How can a binder cover exposed leucine and aromatic side chains while also accommodating the arginine, lysine and glutamate around them? This site on Centromere protein M, from Ditrysia, poses that problem to a 125-residue nanobody.

Target sequence: MSLLEEDAVIAPWVGPMSAKNSLTAIVLSLNVEVIEKVSEALSEVHKKSRFRWKLVVLRSFHLEEVVKQSDLTGRVAIDFVIIALDTSRLFCLEWAKKELSQVHPDLRRRRVVLVNTSGLPVNAMAITAGELINFYTENNVDLLTADISNTENTTLLAQKLLKYMEVSIGVRTGIPNINV

Starting nanobody: QVQLQESGGGLVQAGGSLRLSCAASGRTDSIIMTGWFRQAPGKEREFVATIIVSDGSTYYTDSVKGRFTISRDNAKNTVYLQMNSLKPDDTAVYYCAAAVPTSRSSGSPDYEDYWGQGTQVTVSS

Backbone model:
């Protein structure tokens, strides 16, 4: 049995007050409307708030594609990964597992948040509640749920995600983070 | 516009092997993920194995890791599930499934899930 290959690791970045004073987040989904709504809400809420750091929001179906492009340009580290699920799809967890496998296990709790964006009740999901719970528990990622068809819920989701970003990289405390 | 045809199920003794096949026809060049689910009597349908068409990555539920192998023959548009070291707990109807992008969204892809009819696997002690 072969060892799991370590894929692209989110480039370590400690502290939002580095020389560039920016945080790069990526929104991953197989649903373009989800990508657009979450990305726009993040940008809008960040702009209206008084954050001291710059936010860059990347959009993709697959983390690997953005990492390859970043490597070619020699610059952009991805600091935070948002995996947005559509639980109406049979393979949503398998896709999410593939994307998550590209993030080192030690970074997942700090740098990844899973989002259930559909608002479907448990009995309308294509996956079981047990499968969803096992997924985020076993992979050490937090789950947020928001029905993004509702603008107020999407704004609240963005507020929560931005707080995760601040806490996860020590922006608020000024205490240096340990990188890997 | 995708049709899935399963074969290879049957009765086998514990410790034995079976190979399931799923032949796809129709818009097979549009399949992005394909794989197997199973449903035992009185239980919810559960994920078994999937293969991602673009890079061949495979994923398995924990209970079958090391015993089952999923593979795909691109020339035949056929997905296989090789099941070794079968246990009575593997008894279920096995369904082939595929995810296919739809063209109904202008500028925004969406997906349809397609299912086979299922094939019975029975593992006797």

All structures and binding changes described here are computational predictions, not observations. Numbering is sequential along each chain, rather than by an antibody scheme. Each trial makes substitutions in the baseline, the best nanobody so far.

Trial 1. Does changing isoleucine 52 to phenylalanine compromise recognition of the target?

Result: No, predicted recognition improves. In CDR2, Ile52 rests only against the target's Lys98, whereas Phe52 also reaches its Glu94 and Trp95. The broader ring probably covers this face of the helix more fully. Phe52 joins the baseline.

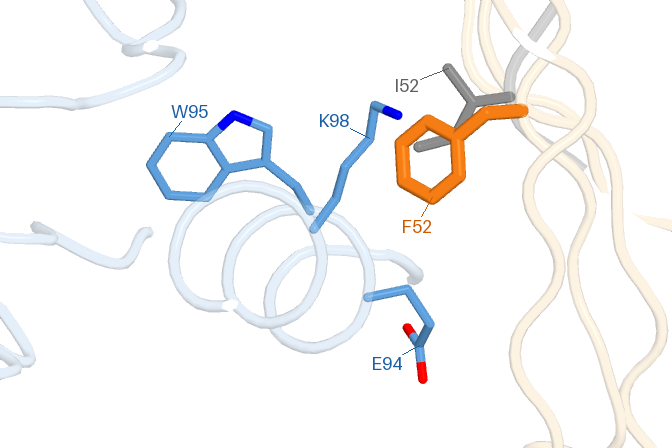
Isoleucine 52 (old side chain, gray) to phenylalanine (new, orange), with target Glu94, Trp95 and Lys98 in blue. In every panel, a dashed line is a polar contact in that particular model; the discussion ignores those that don't recur across predictions.

Trial 2. Tighter or looser binding after changing methionine 33 to phenylalanine?

Result: Much looser, by prediction. Met33 in CDR1 lies against target Phe91. A rigid ring may not fit where flexible methionine does, though the variant cannot be placed reliably enough to tell. Met33 stays.

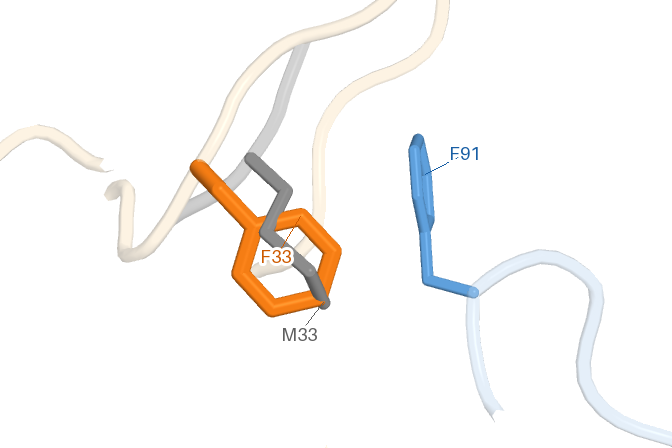
Methionine 33 to phenylalanine, beside target Phe91.

Trial 3. With phenylalanine 52 to tryptophan and aspartate 55 to leucine, is the variant a stronger or weaker binder than the baseline?

Result: It is predicted to be far weaker. Baseline Phe52 covers target Glu94, Trp95 and Lys98, while neighbouring Asp55 forms a salt bridge with that lysine. No dependable complex emerges for the variant. Leucine removes the charge and tryptophan may crowd the helix, so either could be responsible. Neither is kept.

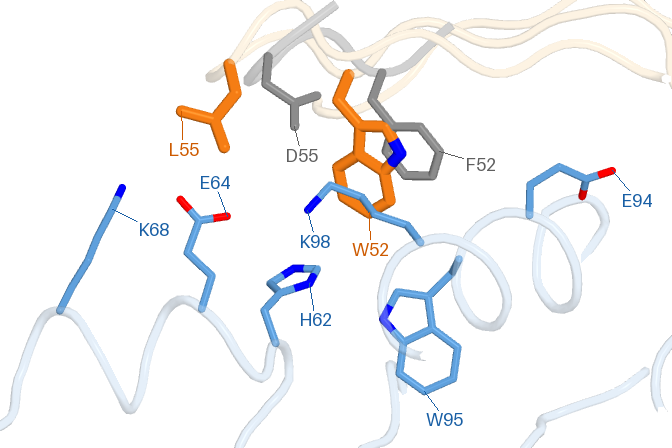
Phenylalanine 52 to tryptophan and aspartate 55 to leucine, near target Glu64, Glu94, Trp95 and Lys98.

Trial 4. How does predicted affinity change with alanine 99 to arginine and aspartate 110 to tyrosine?

Result: It falls sharply. In CDR3, Ala99 touches target Phe91 and Asp110 pairs with target Arg89. The new contacts are uncertain, but adding a positive charge and removing a negative one near an arginine is plausibly unfavorable. Both are dropped.

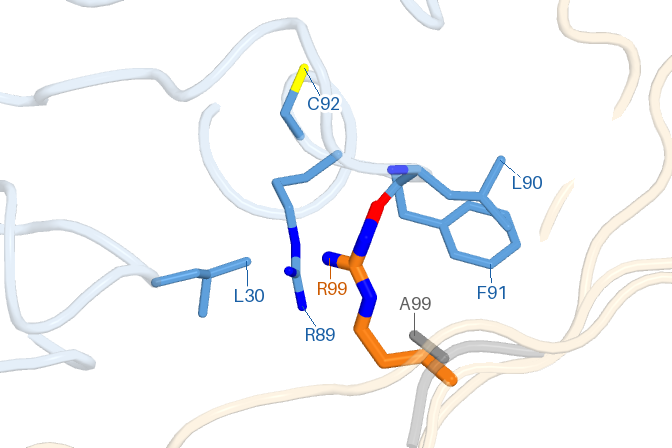
Alanine 99 to arginine, with target Arg89, Leu90 and Phe91.

Trial 5. Does changing alanine 99 to aspartate hurt binding?

Result: Yes, it greatly hurts predicted binding. The variant has no trustworthy placement, but a carboxylate beside target Phe91 would probably shed water with little compensation. With the arginine trial, this suggests a position suited to something small and uncharged. Ala99 remains.

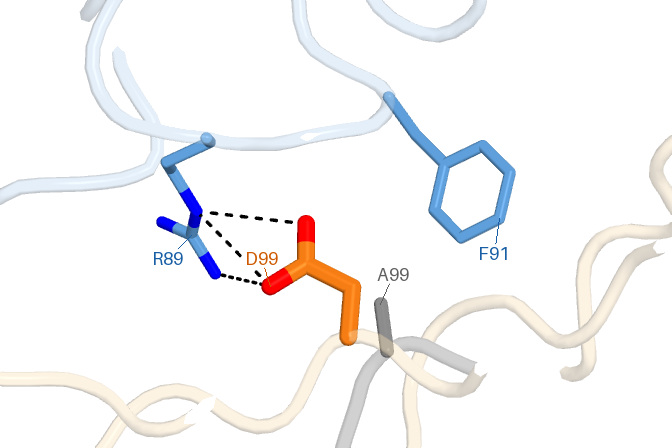
Alanine 99 to aspartate, near target Arg89 and Phe91.

Trial 6. What happens to binding when the nanobody carries phenylalanine 52 to valine and tyrosine 111 to phenylalanine?

Result: Binding is expected to deteriorate severely. Tyr111 in CDR3 leans on target Leu30 and makes a backbone hydrogen bond to target Arg89. Phenylalanine removes only its hydroxyl, while valine probably cannot span the helix as Phe52 does. Without a reliable structure or separate tests, the cause stays open. The baseline stands.

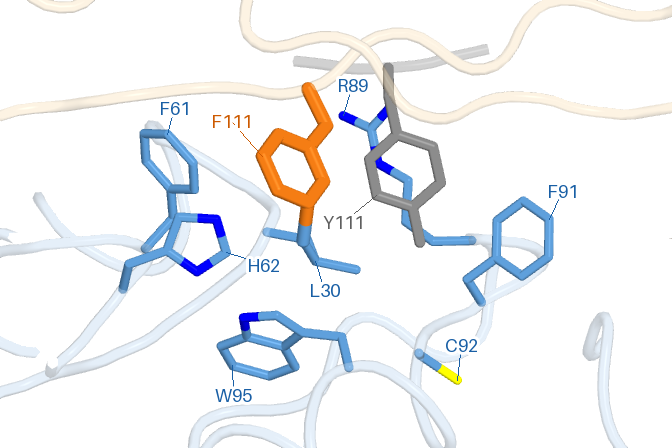
Tyrosine 111 to phenylalanine, among target Leu30, Phe61, Arg89 and Phe91.

Trial 7. Do tyrosine 59 to phenylalanine and aspartate 113 to alanine compromise recognition?

Result: Yes, predicted recognition is compromised. Tyr59 in CDR2 contacts the target's Met1, Lys97 and Lys98. Asp113 in CDR3 sits against target Leu90 and hydrogen bonds to its backbone. The variant's arrangement is unclear, but each substitution strips a polar group, and alanine's side chain cannot make that bond. Neither is adopted.

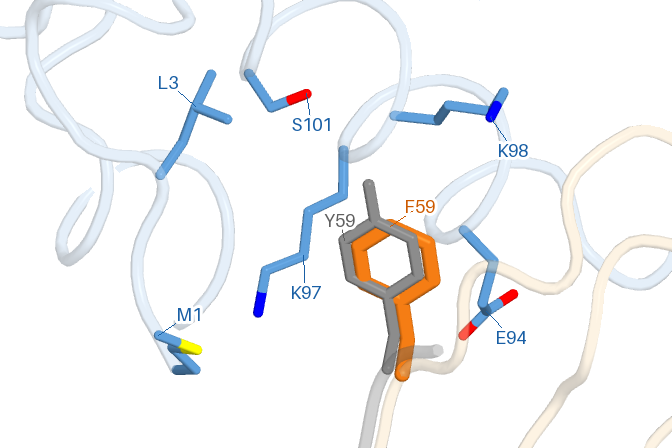
Tyrosine 59 to phenylalanine, with target Met1, Glu94, Lys97 and Lys98.

Trial 8. Tighter or looser binding after changing aspartate 113 to tyrosine?

Result: Modelled binding is far looser. Tyrosine is probably too long to reproduce the hydrogen bond to the backbone of target Leu90, although no credible complex shows this directly. The baseline is unchanged.

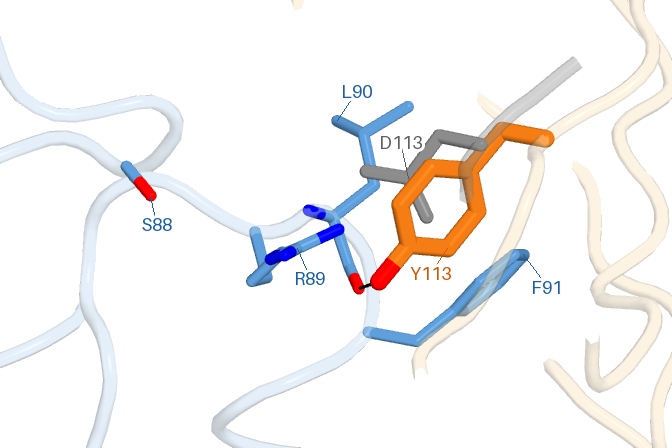
Aspartate 113 to tyrosine, alongside target Ser88, Arg89, Leu90 and Phe91.

Trial 9. Do aspartate 55 to tryptophan and tyrosine 111 to tryptophan make a stronger or weaker binder?

Result: A much weaker one, as computed. The first removes the salt bridge partner of target Lys98, and the second enlarges the ring next to target Leu30. Lost attraction or crowding could explain it, but the variant's position is unresolved. Both are discarded.

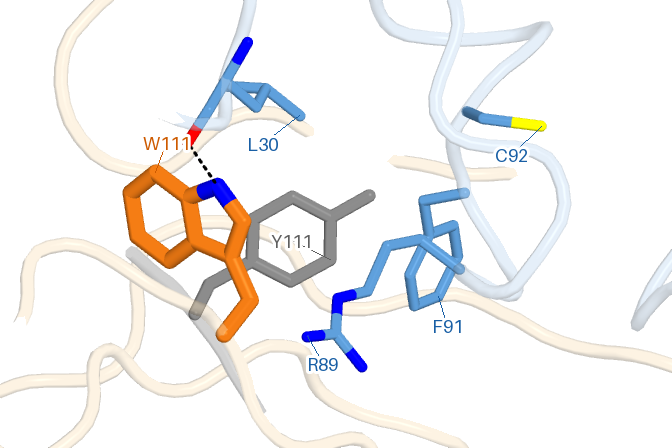
Tyrosine 111 to tryptophan, near target Leu30, Arg89 and Phe91.

Trial 10. How does predicted affinity respond to threonine 102 to valine and tyrosine 111 to valine?

Result: It rises. Position 102 in CDR3 makes no lasting target contact before or after. Val111 keeps both the packing against target Leu30 and the backbone hydrogen bond to target Arg89, which the binder's Asp113 now also touches. A ring is evidently unnecessary at 111, and a compact side chain may let the loop settle closer, though neither substitution is tested alone. Both enter the baseline.

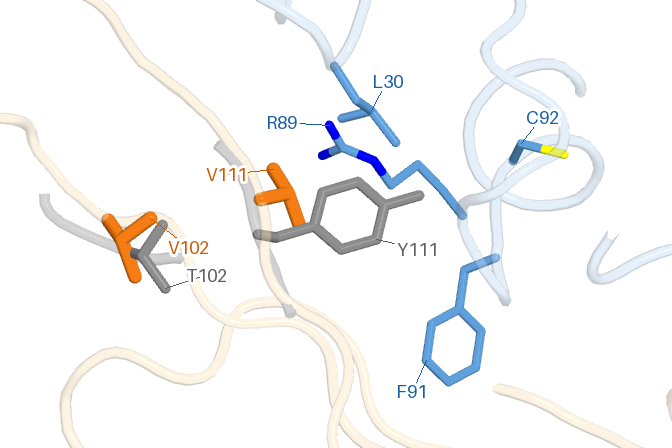
Tyrosine 111 to valine and threonine 102 to valine, with target Leu30, Arg89 and Phe91.

Trial 11. Do serine 57 to threonine and aspartate 113 to asparagine hurt binding?

Result: No, they are predicted to help greatly. In CDR2, Thr57 trades serine's hydrogen bond to target Lys98 for packing against it. Asn113 no longer rests on target Arg89, but keeps both interactions with target Leu90 and adds a hydrogen bond to the backbone of target Ser88. Unlike a carboxylate, an amide can donate as well as accept, which may suit this loop.

Elsewhere, the binder's Phe37, Phe47 and Tyr59 gain contacts with target Met125, Phe91 and Glu94 respectively, while its Ala99 leaves target Phe91. The credit cannot be divided, and both substitutions carry forward.

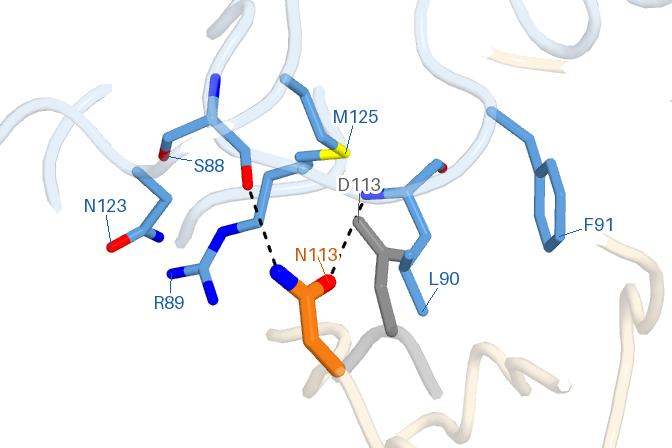
Aspartate 113 to asparagine, with target Ser88, Arg89, Leu90 and Met125.

Trial 12. What happens to binding with tyrosine 59 to methionine and tyrosine 114 to phenylalanine?

Result: Predicted binding deteriorates. Met59 retains target Glu94 and Lys97 and adds Lys98, while either ring at CDR3 position 114 only grazes target Leu90. However, the binder's Phe52 loses target Glu94, its Pro109 loses target Arg59, and its Ser108 packs against target Val32 instead of Glu36. These indirect changes may matter, since the local contacts do not explain the decline. Both tyrosines stay.

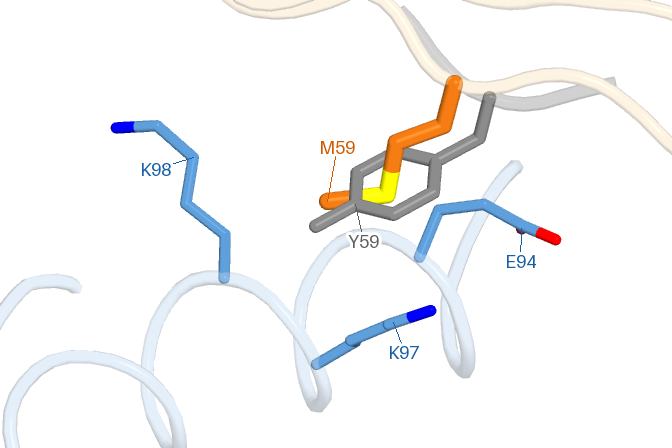
Tyrosine 59 to methionine, beside target Glu94, Lys97 and Lys98.

Trial 13. Do threonine 50 to serine and aspartate 110 to tyrosine compromise recognition?

Result: Yes, modelled recognition suffers badly. Ser50 in CDR2, a methyl group smaller, keeps target Phe91 but loses Glu94. Asp110 forms a salt bridge with target Arg89, touches target Val32 and hydrogen bonds to its backbone, whereas Tyr110 merely brushes those residues and target Leu30. The binder's Phe37, Thr57 and Arg104 also lose packing. Both variants containing Tyr110 fare poorly, which casts suspicion on it without isolating it. The baseline holds.

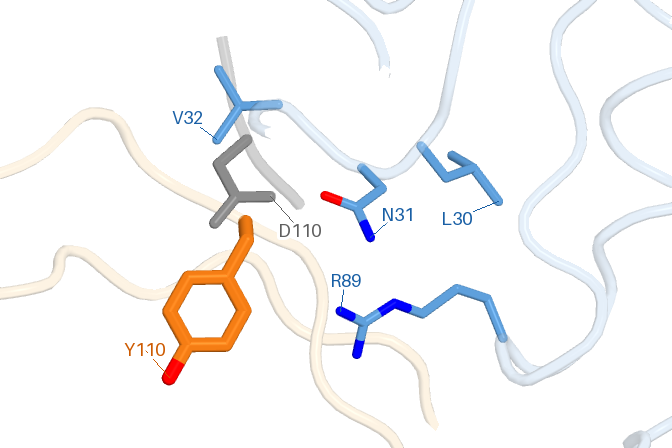
Aspartate 110 to tyrosine, with target Leu30, Asn31, Val32 and Arg89.

Trial 14. Tighter or looser binding after phenylalanine 52 to isoleucine and tyrosine 114 to aspartate?

Result: Much looser, according to the prediction. Ile52 keeps target Lys98 but gives up Glu94 and Trp95, and Asp114 loses tyrosine's faint touch on target Leu90. The nanobody shifts, bringing its Asp55 near the like-charged target Glu64. Despite new contacts elsewhere, packing against the target's Leu30, Phe61 and Met125 disappears. This agrees with the value of Phe52 in the first trial, though Asp114 may contribute. Neither is retained.

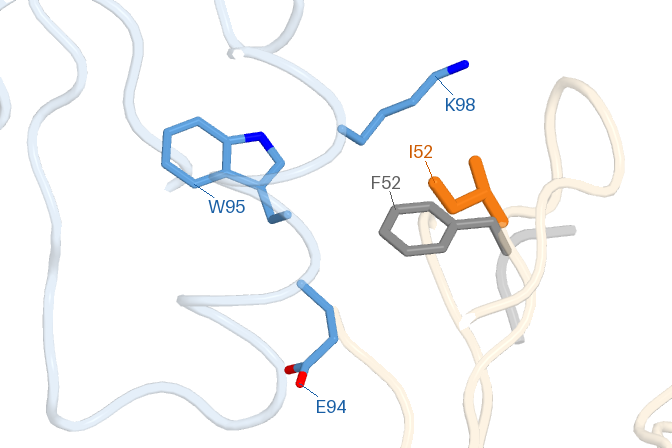
Phenylalanine 52 to isoleucine, beside target Glu94, Trp95 and Lys98.

Trial 15. Is the glycine 35 to lysine variant a stronger or weaker binder than the baseline?

Result: Far weaker, by prediction. Gly35 in CDR1 lies just within reach of target Phe91. The variant finds no convincing fit, plausibly because a long, charged side chain has neither room nor a partner beside that ring. Gly35 stays.

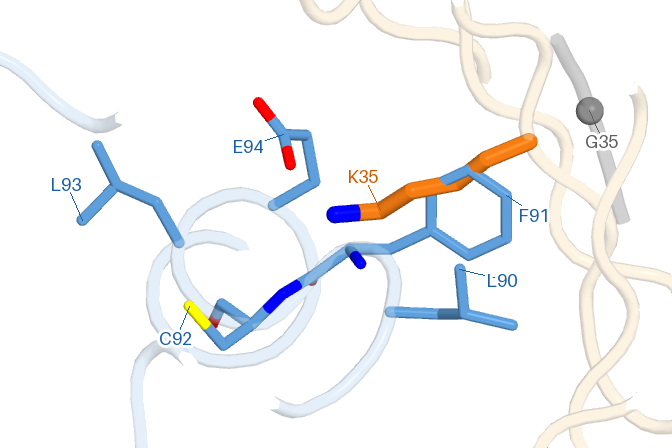
Glycine 35 to lysine, overlaid on the baseline's pose, with target Leu90, Phe91 and Glu94.

The best design overall comes from trial 11 and is predicted to bind far better than the start. It carries Phe52, Thr57, Val102, Val111 and Asn113, and its interface is modelled with confidence.

Final nanobody: QVQLQESGGGLVQAGGSLRLSCAASGRTDSIIMTGWFRQAPGKEREFVATIFVSDGTTYYTDSVKGRFTISRDNAKNTVYLQMNSLKPDDTAVYYCAAAVPVSRSSGSPDVENYWGQGTQVTVSS

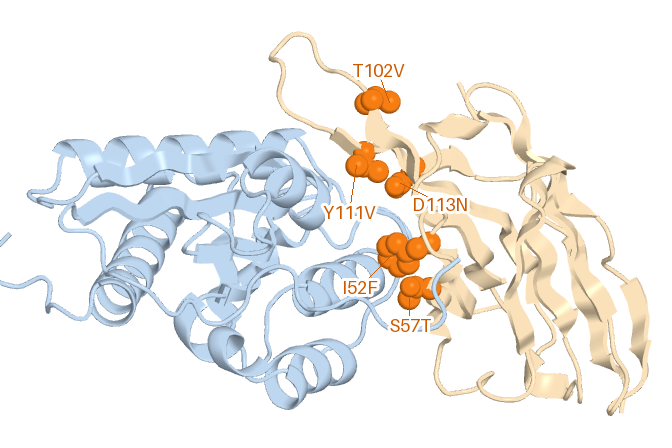
The final complex, with the target pale blue, the binder pale orange and side chains that differ from the start as orange spheres.

What does this target want from a binder?

The predictions favor nonpolar cover for the target's Leu90 and Phe91, supplied by the binder's Met33, Thr50 and Ala97 and its framework Phe37, Phe47 and Trp115. Along the target helix bearing Glu94 and Lys98, they favor phenylalanine at binder position 52, accompanied by an acid at 55, threonine at 57 and tyrosine at 59. In CDR3, the preferred combination has Pro109 against target Phe61, an acid at 110 for target Arg89, a compact hydrophobe at 111 for target Leu30, and a short amide at 113 for the target's backbone.

The clearest things to avoid, each predicted to be costly alone, are phenylalanine at 33, lysine at 35, aspartate at 99 and tyrosine at 113. Replacing the acids at 55 or 110 also looks unfavorable, though that evidence comes only from paired substitutions.